# Sequence variants of a nanobody against a DUF5348 domain-containing protein

Target, DUF5348 domain-containing protein from Eubacteriales: MIRKGYLAYNHRYSRYEIVFSTDETYMLHCGDCFSIYDTDSGHYVPTRIEYDTNWYLIGTSLKTGALVKINM

Starting nanobody, numbered sequentially along the chain: QVQLQESGGGLVQAGGSLRLSCAASGSISIIERMGWYRQAPGKLRELVAAIYAGVITFYADSVKGRFTISRDNAKNTVYLQMNSLKAEDTAVYYCNALITSSSEEYEYWGQGTQVTVSS

Computed backbone of the complex, before any changes:
């Protein structure tokens, strides 16, 4: 099932999460794959979140508020 | 120890507008979420609108297109602009904030402000 949500940083756990609603989030772990909306291209692009000193996404910028889709 | 102060409630005719404000004060650290809930007599408290991380907004279906939540990060204040008000919007509106301090998450509620929409 494809779900849309937004990336946000959770300061309690020091991890990014996908926020689907006020009551439902998905805490991200290294290696989790999803698509992120690239405002420059106007398309969702596949990416993966990883951690090395800081959290980052493969091939794109990690930004709070970015629109994402994840298959779960 | 955080305090939430609501303002802007009152009596308004259907079709009118009100703007609610909620200012957070005290030992403010990191605000994860601020939002507005409402409770009408005999009903459960329900979400109206919330803002996460200062930029991500959610709205109840019943208020989409009519209400707008916004936040002034410099003032730790959240606003709810309520347009095209209906009798069904009559309720006590409560401000809510979720704040993280020292790896602990704390939830705060305001005392509530009454909104009454007359037909």
């Amino acid at each position: 099932m494809i779900r849309k949500g937004y990336l946000a940083y959770n300061h309690r756990y020091s991890r990014y999460e996908i926020v689907f609603s006020t009551d439902e989030t998905y805490m991200l772990h290294c290696g989790d794959c999803f698509s992120i909306y690239d405002t420059d291209s106007g398309h969702y692009v596949p990416t993966r979140i990883e951690y090395d000193t800081n959290w980052y996404l493969i091939g794109t910028s990690l930004k709070t508020g970015a629109l994402v889709k994840i298959n779960m | 120890q955080v305090q939430l102060q609501e303002s802007g409630g009152g009596l308004v005719q259907a079709g009118g507008s009100l703007r609610l404000s909620c200012a957070a004060s005290g030992s403010i650290s990191i605000i994860e979420r601020m939002g507005w809930y409402r409770q009408a007599p005999g009903k459960l408290r329900e979400l109206v609108a919330a803002i996460y991380a200062g930029v991500i907004t959610f709205y109840a279906d019943s208020v989409k297109g009519r209400f707008t939540i916004s936040r002034d990060n410099a003032k730790n204040t959240v606003y709810l602009q309520m347009n095209s008000l209906k009798a069904e919007d009559t309720a006590v509106y409560y401000c809510n904030a979720l704040i993280t301090s020292s790896s602990e998450e704390y939830e705060y509620w305001g005392q509530g402000t009454q909104v009454t929409v007359s037909s």

The structures described here, and the effects on stability read from their binding interfaces, are computational predictions and not measurements.

## 1. E to I at position 32, E to D at position 105

This variant is predicted to strongly stabilize the complex relative to the starting nanobody, and it becomes the parent for the next. In the starting design, E32 in CDR1 hydrogen-bonds to target H11, through both its backbone and its side chain, and packs against it. I32 has no steady contact with the target. In CDR3, E105 only packs on target R12, whereas D105 forms a salt bridge with it. V55 in CDR2 also gains packing on target T64. The new pairing of opposite charges may outweigh the lost hydrogen bonds, though the two mutations are not separated here.

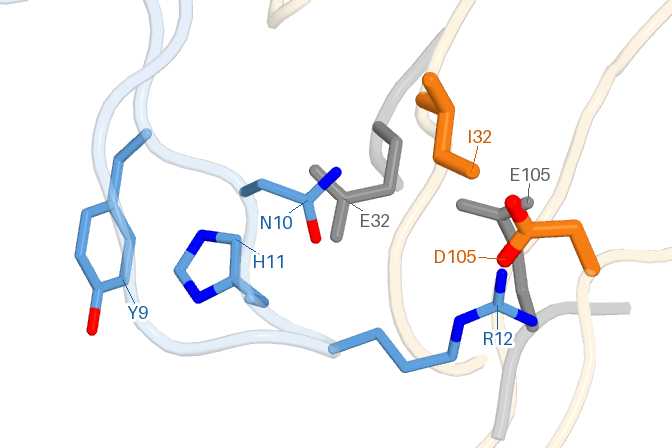
Close-up of E to I at position 32 and E to D at position 105, with the old side chains in gray, the new ones in orange, and target residues Y9, N10, H11 and R12 in blue. In every panel, a dashed line is a polar contact in that particular model; the text goes by what most predictions agree on, which may be fewer bonds.

## 2. A to Y at position 53, D to S at position 105

Together these mutations are predicted to strongly destabilize the complex, so the parent is kept. In the parent, A53 in CDR2 makes only marginal contact with target A8 and T64, while D105 holds its salt bridge with target R12. The variant is not placed on the target with confidence, so its new contacts cannot be read. Serine carries no charge and cannot replace the salt bridge, which may contribute. The much larger tyrosine may also be hard to fit, and the pair does not show which matters more.

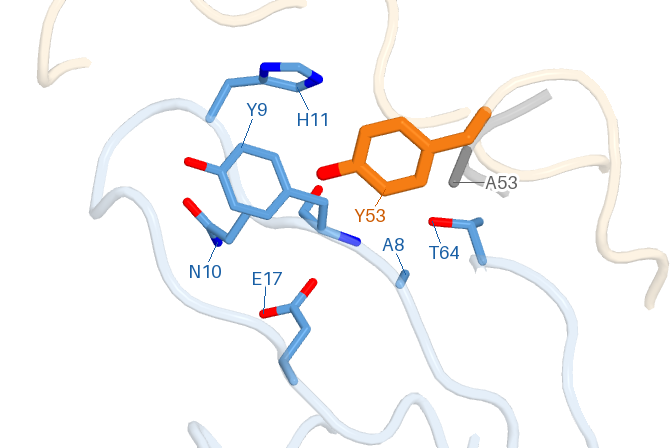
Close-up of A to Y at position 53, laid onto the parent's pose, with target residues A8, Y9, N10, H11, E17 and T64.

## 3. I to V at position 30, I to R at position 32

The complex is predicted to be stabilized by this pair, a plain gain over the parent, and the variant is carried forward. V30 in CDR1 packs on target H11 just as I30 does. The larger change is next to it: I32 has no steady partner, while R32 forms a salt bridge with target E17. In CDR3, T100 now packs on target H11 and R12, and E104 gains a salt bridge with R12. A positive side chain near an acidic target residue is a likely source of the gain, although both mutations are present.

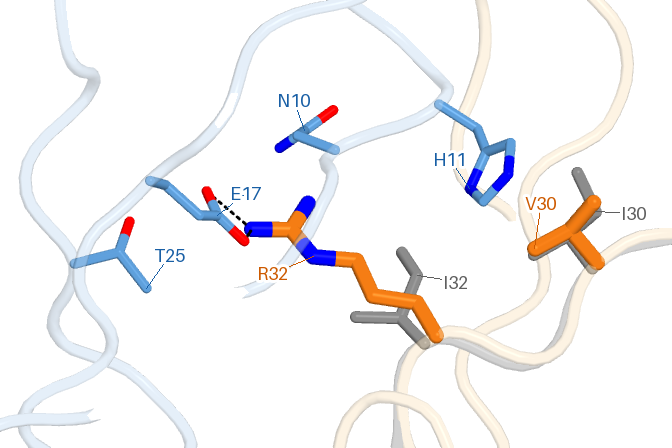
Close-up of I to V at position 30 and I to R at position 32, with target residues N10, H11, E17 and T25.

## 4. V to Y at position 55, D to F at position 105

This variant is predicted to strongly destabilize the complex, and the parent stays. The new side chains do find partners. Where V55 packs only on target T64, Y55 packs on A8, T64 and G65 and hydrogen-bonds to the backbone of Y9. F105 packs on target R12, which D105 barely reaches in this parent. Elsewhere, V30 loses its packing on H11, Y52 its packing on A8, and I56 exchanges G65 for V19. The two bulky aromatics may disturb neighbors that already fit, but the contacts alone do not account for so large a loss.

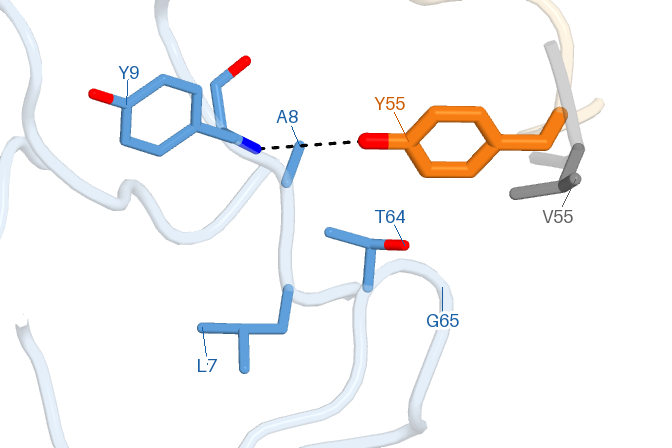
Close-up of V to Y at position 55, with target residues L7, A8, Y9, T64 and G65.

## 5. R to N at position 32, S to E at position 103

A strong destabilization is predicted for this pair, and the parent is retained. R32 forms a salt bridge with target E17; N32 has no steady contact with the target. In CDR3, the backbone of S103 hydrogen-bonds to target R12, but E103 is left with only a slight touch on that residue. Asparagine is neutral, so it cannot replace arginine's charge pairing. The glutamate has a charge suited to R12, yet no salt bridge appears. Both sites lose an interaction, and their shares cannot be divided.

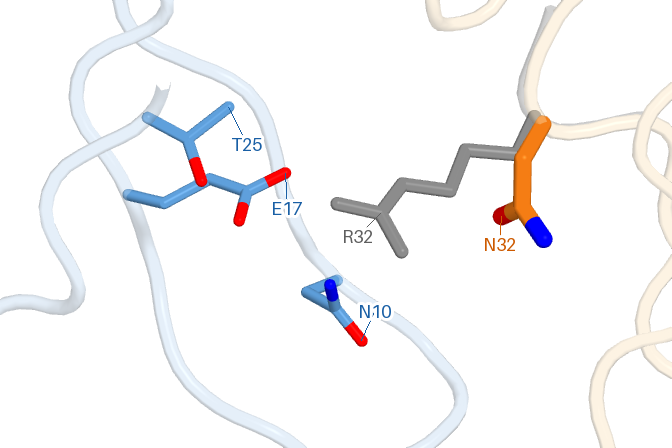
Close-up of R to N at position 32, with target residues N10, E17 and T25.

## 6. R to K at position 32, V to I at position 55

Predicted stability is essentially unchanged by this variant, so the parent remains in place. K32 makes only slight contact with target N10 and E17, where R32 has a salt bridge with E17. I55 likewise touches T64 and G65 lightly, in place of V55's packing on T64. Both mutations are conservative: lysine keeps the positive charge, and isoleucine keeps a small, greasy side chain. That similarity may explain why the weaker contacts carry little predicted cost.

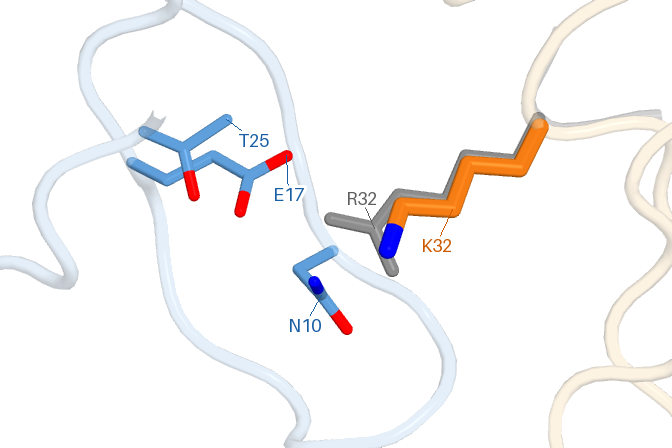
Close-up of R to K at position 32, with target residues N10, E17 and T25.

## 7. V to E at position 30, R to H at position 32

These CDR1 mutations are predicted to strongly destabilize the complex, and the parent is kept. E30 still packs on target H11, as V30 does. H32 packs on target N10 and hydrogen-bonds to E17, replacing the salt bridge of R32. The wider losses are in CDR3, where T100 no longer packs on H11 or R12 and E104 loses its salt bridge with R12. Exchanging arginine for glutamate's neighbor histidine, a weaker base, probably weakens the attraction to E17, while the new acid at position 30 adds a negative charge nearby.

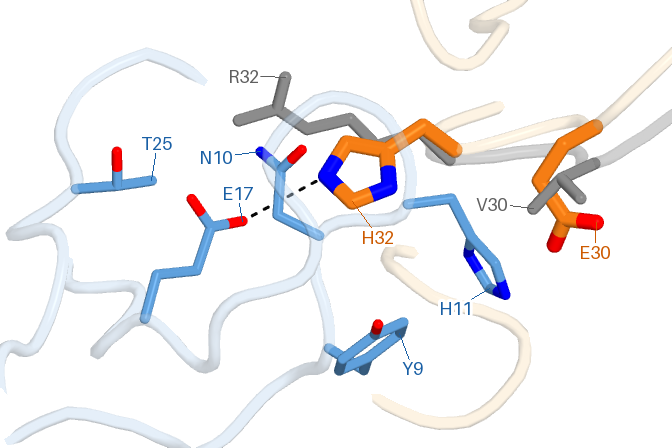
Close-up of V to E at position 30 and R to H at position 32, with target residues Y9, N10, H11, E17 and T25.

## 8. I to V at position 56, F to L at position 58

Although both mutations keep greasy side chains, the variant is predicted to strongly destabilize the complex, and the parent stays. In the parent, I56 in CDR2 packs on target Y6 and G65, and F58 packs across Y6, V19, F20, S21 and T22. With V56 and L58 the model gives no trustworthy placement, so the replacement contacts are unknown. Both new side chains are smaller, and leucine lacks the aromatic ring, so the surface may be filled less well. Which mutation costs more is not resolved.

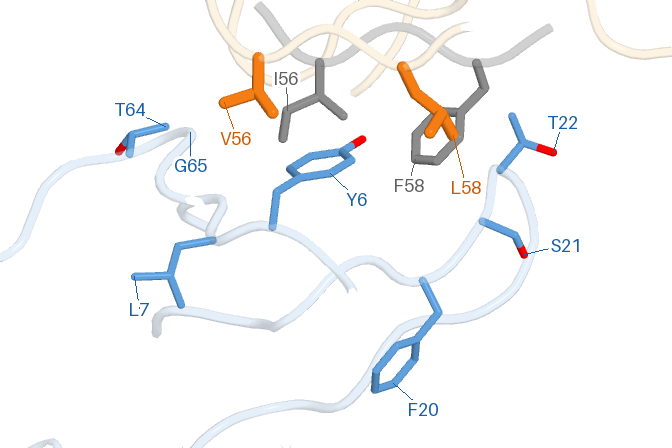
Close-up of I to V at position 56 and F to L at position 58, with target residues Y6, L7, F20, S21, T22, T64 and G65.

## 9. V to Q at position 30, T to D at position 100

The prediction here is a plain destabilization, and the parent is retained. Q30 keeps V30's packing on target H11 and adds a hydrogen bond to it. D100 packs on target R12 but gives up the contact with H11 that T100 makes. Two salt bridges also vanish, R32 with target E17 and E104 with target R12. One added hydrogen bond probably does not repay the loss of two charge pairs, though the responsible mutation cannot be identified.

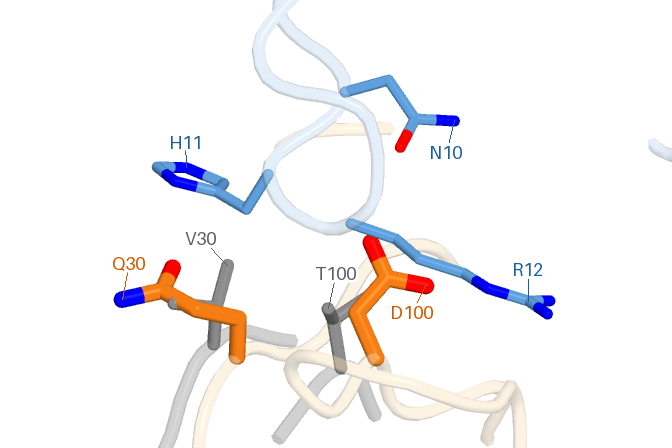
Close-up of V to Q at position 30 and T to D at position 100, with target residues N10, H11 and R12.

## 10. R to K at position 32, D to A at position 105

This variant is predicted to strongly destabilize the complex, leaving the parent unchanged. K32 again has only slight contact with target N10 and E17. A105 packs on target R12, where D105 makes marginal contact, but T100 loses H11 and R12, and E104 loses its salt bridge with R12. The same lysine is nearly neutral alongside I55 in variant 6, so suspicion falls on A105 or on the combination. Alanine removes a negative charge close to the positive R12, which may matter even without a firm contact.

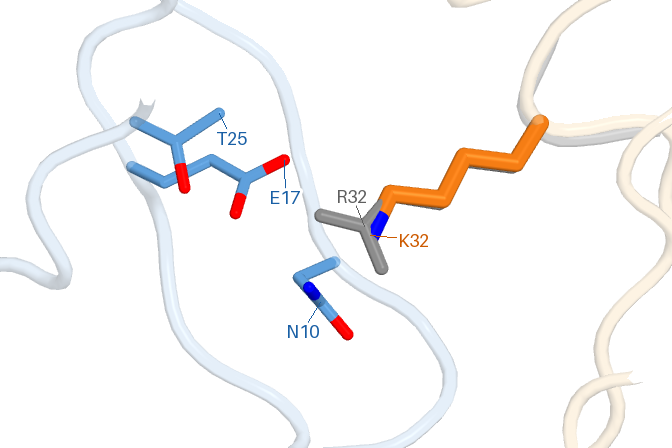
Close-up of R to K at position 32, with target residues N10, E17 and T25.

## 11. Y to I at position 52, F to N at position 58

Strong destabilization is predicted once more, and the parent is kept. Y52 in CDR2 packs on target A8 and V19 and hydrogen-bonds to E17, while F58 covers Y6, V19, F20, S21 and T22. The variant has no reliable placement from which to read new contacts. Isoleucine's side chain cannot hydrogen-bond to E17, and asparagine puts a small polar group where a large aromatic one had packed. Either change could plausibly hurt, and they are not tested apart.

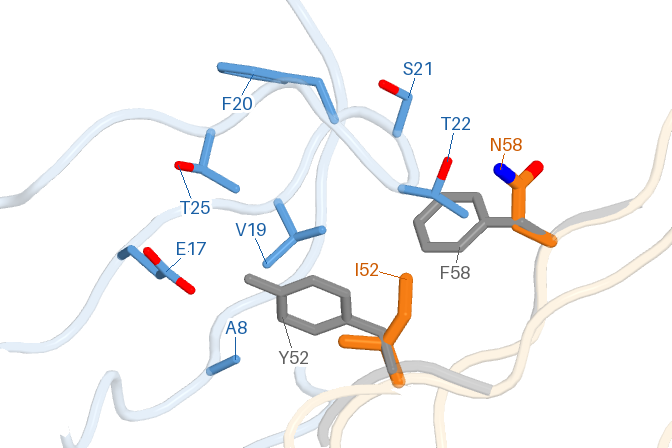
Close-up of Y to I at position 52 and F to N at position 58, laid onto the parent's pose, with target residues A8, E17, V19, F20, S21, T22 and T25.

## 12. Y to V at position 52, I to V at position 56

These two mutations are predicted to strongly destabilize the complex, and the parent stays. Here the new contacts can be read. V52 packs on target V19 and T22, losing Y52's contact with A8 and its hydrogen bond to E17. V56 packs on Y6 and V19 but no longer on G65. Farther away, L47 loses T22, T100 loses H11, and E104 loses its salt bridge with R12. Valine is smaller than tyrosine and has no hydroxyl, which likely accounts for part of the loss at position 52.

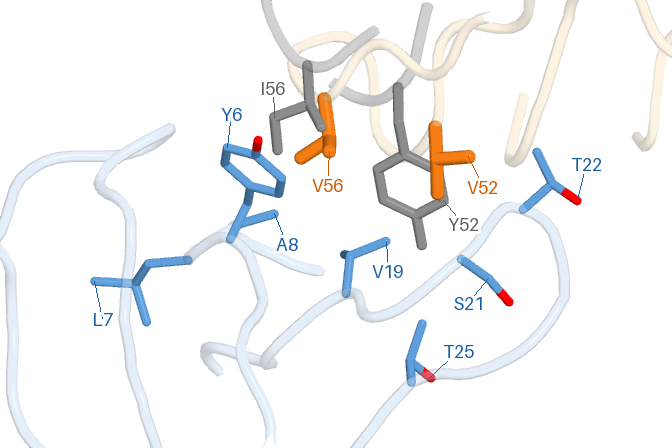
Close-up of Y to V at position 52 and I to V at position 56, with target residues Y6, L7, A8, V19, S21, T22 and T25.

## 13. F to M at position 58, S to G at position 102

This variant is predicted to destabilize the complex, plainly though not among the largest losses, and the parent is retained. M58 still packs on target V19, S21 and T22 but loses F58's contacts with Y6 and F20. In CDR3, S102 has only marginal contact with target H11 and R12, and G102 keeps just the touch on R12. Methionine is greasy but not aromatic, so it may replace phenylalanine only in part.

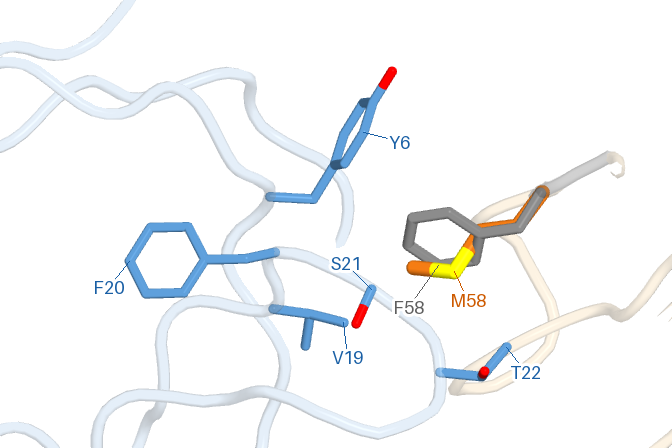
Close-up of F to M at position 58, with target residues Y6, V19, F20, S21 and T22.

## 14. I to S at position 56, S to D at position 103

The pair is predicted to strongly destabilize the complex, and the parent is kept. I56 packs on target Y6 and G65, and the backbone of S103 hydrogen-bonds to target R12. Neither interaction can be traced in the variant, whose placement is uncertain. Serine is smaller and more polar than isoleucine, so it is probably a poor substitute against Y6. The contribution of D103 remains unclear.

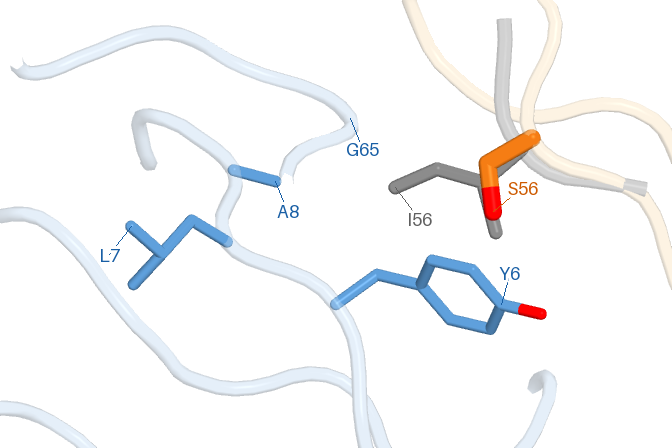
Close-up of I to S at position 56, laid onto the parent's pose, with target residues Y6, L7, A8 and G65.

## 15. R to D at position 32, F to L at position 58

A strong destabilization is predicted, and the parent remains. This variant replaces R32, the salt-bridge partner of target E17, and F58, which packs on Y6, V19, F20, S21 and T22. No dependable placement results. Aspartate reverses the charge at position 32 and would be expected to repel E17, while leucine again removes the aromatic ring at position 58. The two effects cannot be told apart.

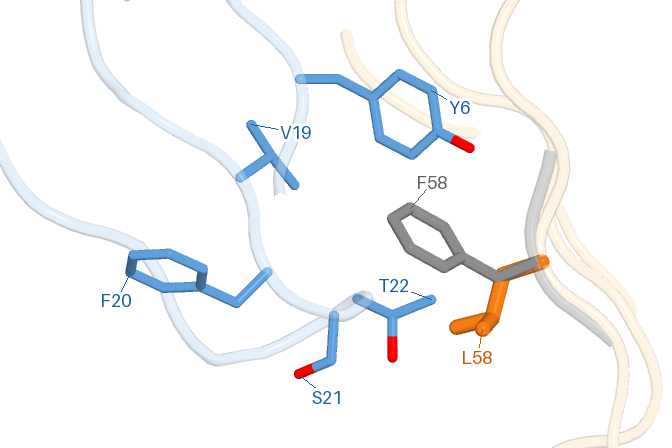
Close-up of F to L at position 58, laid onto the parent's pose, with target residues Y6, V19, F20, S21 and T22.

## 16. Y to S at position 52, I to Y at position 56

This variant is predicted to strongly destabilize the complex, and the parent is not replaced. Y52 packs on target A8 and V19 and hydrogen-bonds to E17; I56 packs on Y6 and G65. The altered nanobody cannot be positioned with confidence. Serine is too small to offer tyrosine's packing surface, and tyrosine may be too bulky for the place isoleucine occupies. Moving the aromatic side chain from position 52 to position 56 therefore does not preserve the predicted interface.

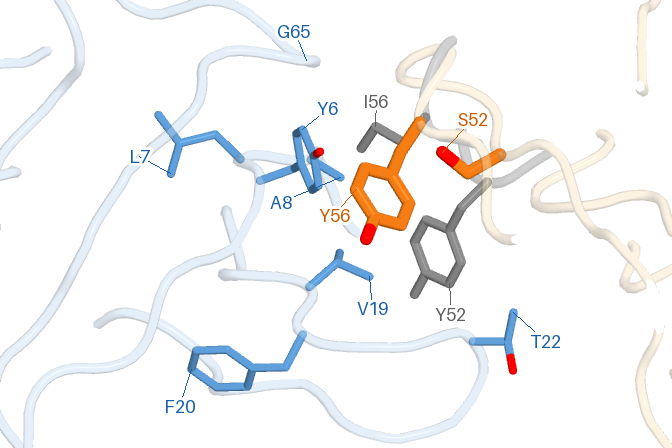
Close-up of Y to S at position 52 and I to Y at position 56, laid onto the parent's pose, with target residues Y6, L7, A8, V19, F20, T22 and G65.

## Final design

The best design is variant 3, which differs from the starting nanobody by I to V at position 30, E to R at position 32 and E to D at position 105. It is predicted to be strongly stabilized relative to the start, with a confidently modelled interface.

Final nanobody: QVQLQESGGGLVQAGGSLRLSCAASGSISVIRRMGWYRQAPGKLRELVAAIYAGVITFYADSVKGRFTISRDNAKNTVYLQMNSLKAEDTAVYYCNALITSSSEDYEYWGQGTQVTVSS

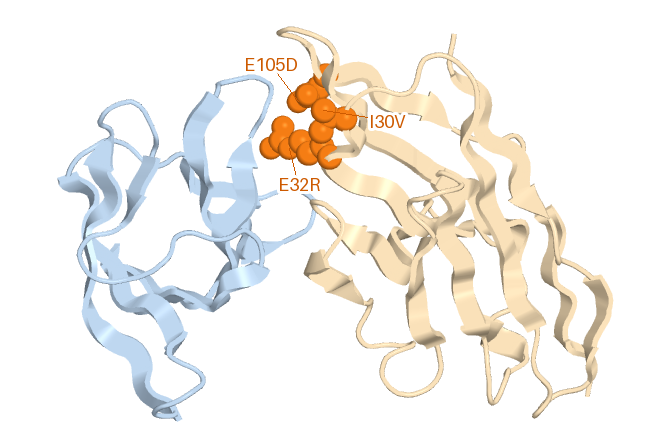
The whole final complex, with the target in pale blue, the nanobody in pale orange, and the side chains that differ from the start as orange spheres.

## What this target wants from a binder

The predictions favor a greasy, partly aromatic CDR2 flanked by well-placed charges. F58 spans target Y6, V19, F20, S21 and T22, and every variant replacing it with leucine, methionine or asparagine is predicted to be worse. Y52 combines packing on A8 and V19 with a hydrogen bond to E17; isoleucine, valine and serine all appear in losing pairs. At position 56, isoleucine is favored over valine, serine and tyrosine. Since all of these mutations came in pairs, the cost of each alone remains uncertain.

Position 32 should carry a positive charge facing target E17. Arginine is the best choice seen, and lysine is tolerated in one pair but not in another. Asparagine, histidine and aspartate occur only in losing variants. On the other side, target R12 favors acidic partners: E104 forms a salt bridge with it, and four variants that lose this bridge are all predicted to be worse. Aspartate is the favored residue at position 105, although its contact in the final design is marginal. More acid is not automatically better, as variants with aspartate at 100 or 103, or glutamate at 103, all lose ground.

Smaller positions call for restraint. V30 packs adequately on H11, and polar replacements there bring no predicted gain. V55 accepts isoleucine, but tyrosine appears in a losing pair despite its extra contacts. The predictions therefore favor keeping the CDR2 packing intact, matching charge at E17 and R12, and avoiding bulky additions that displace contacts already in place.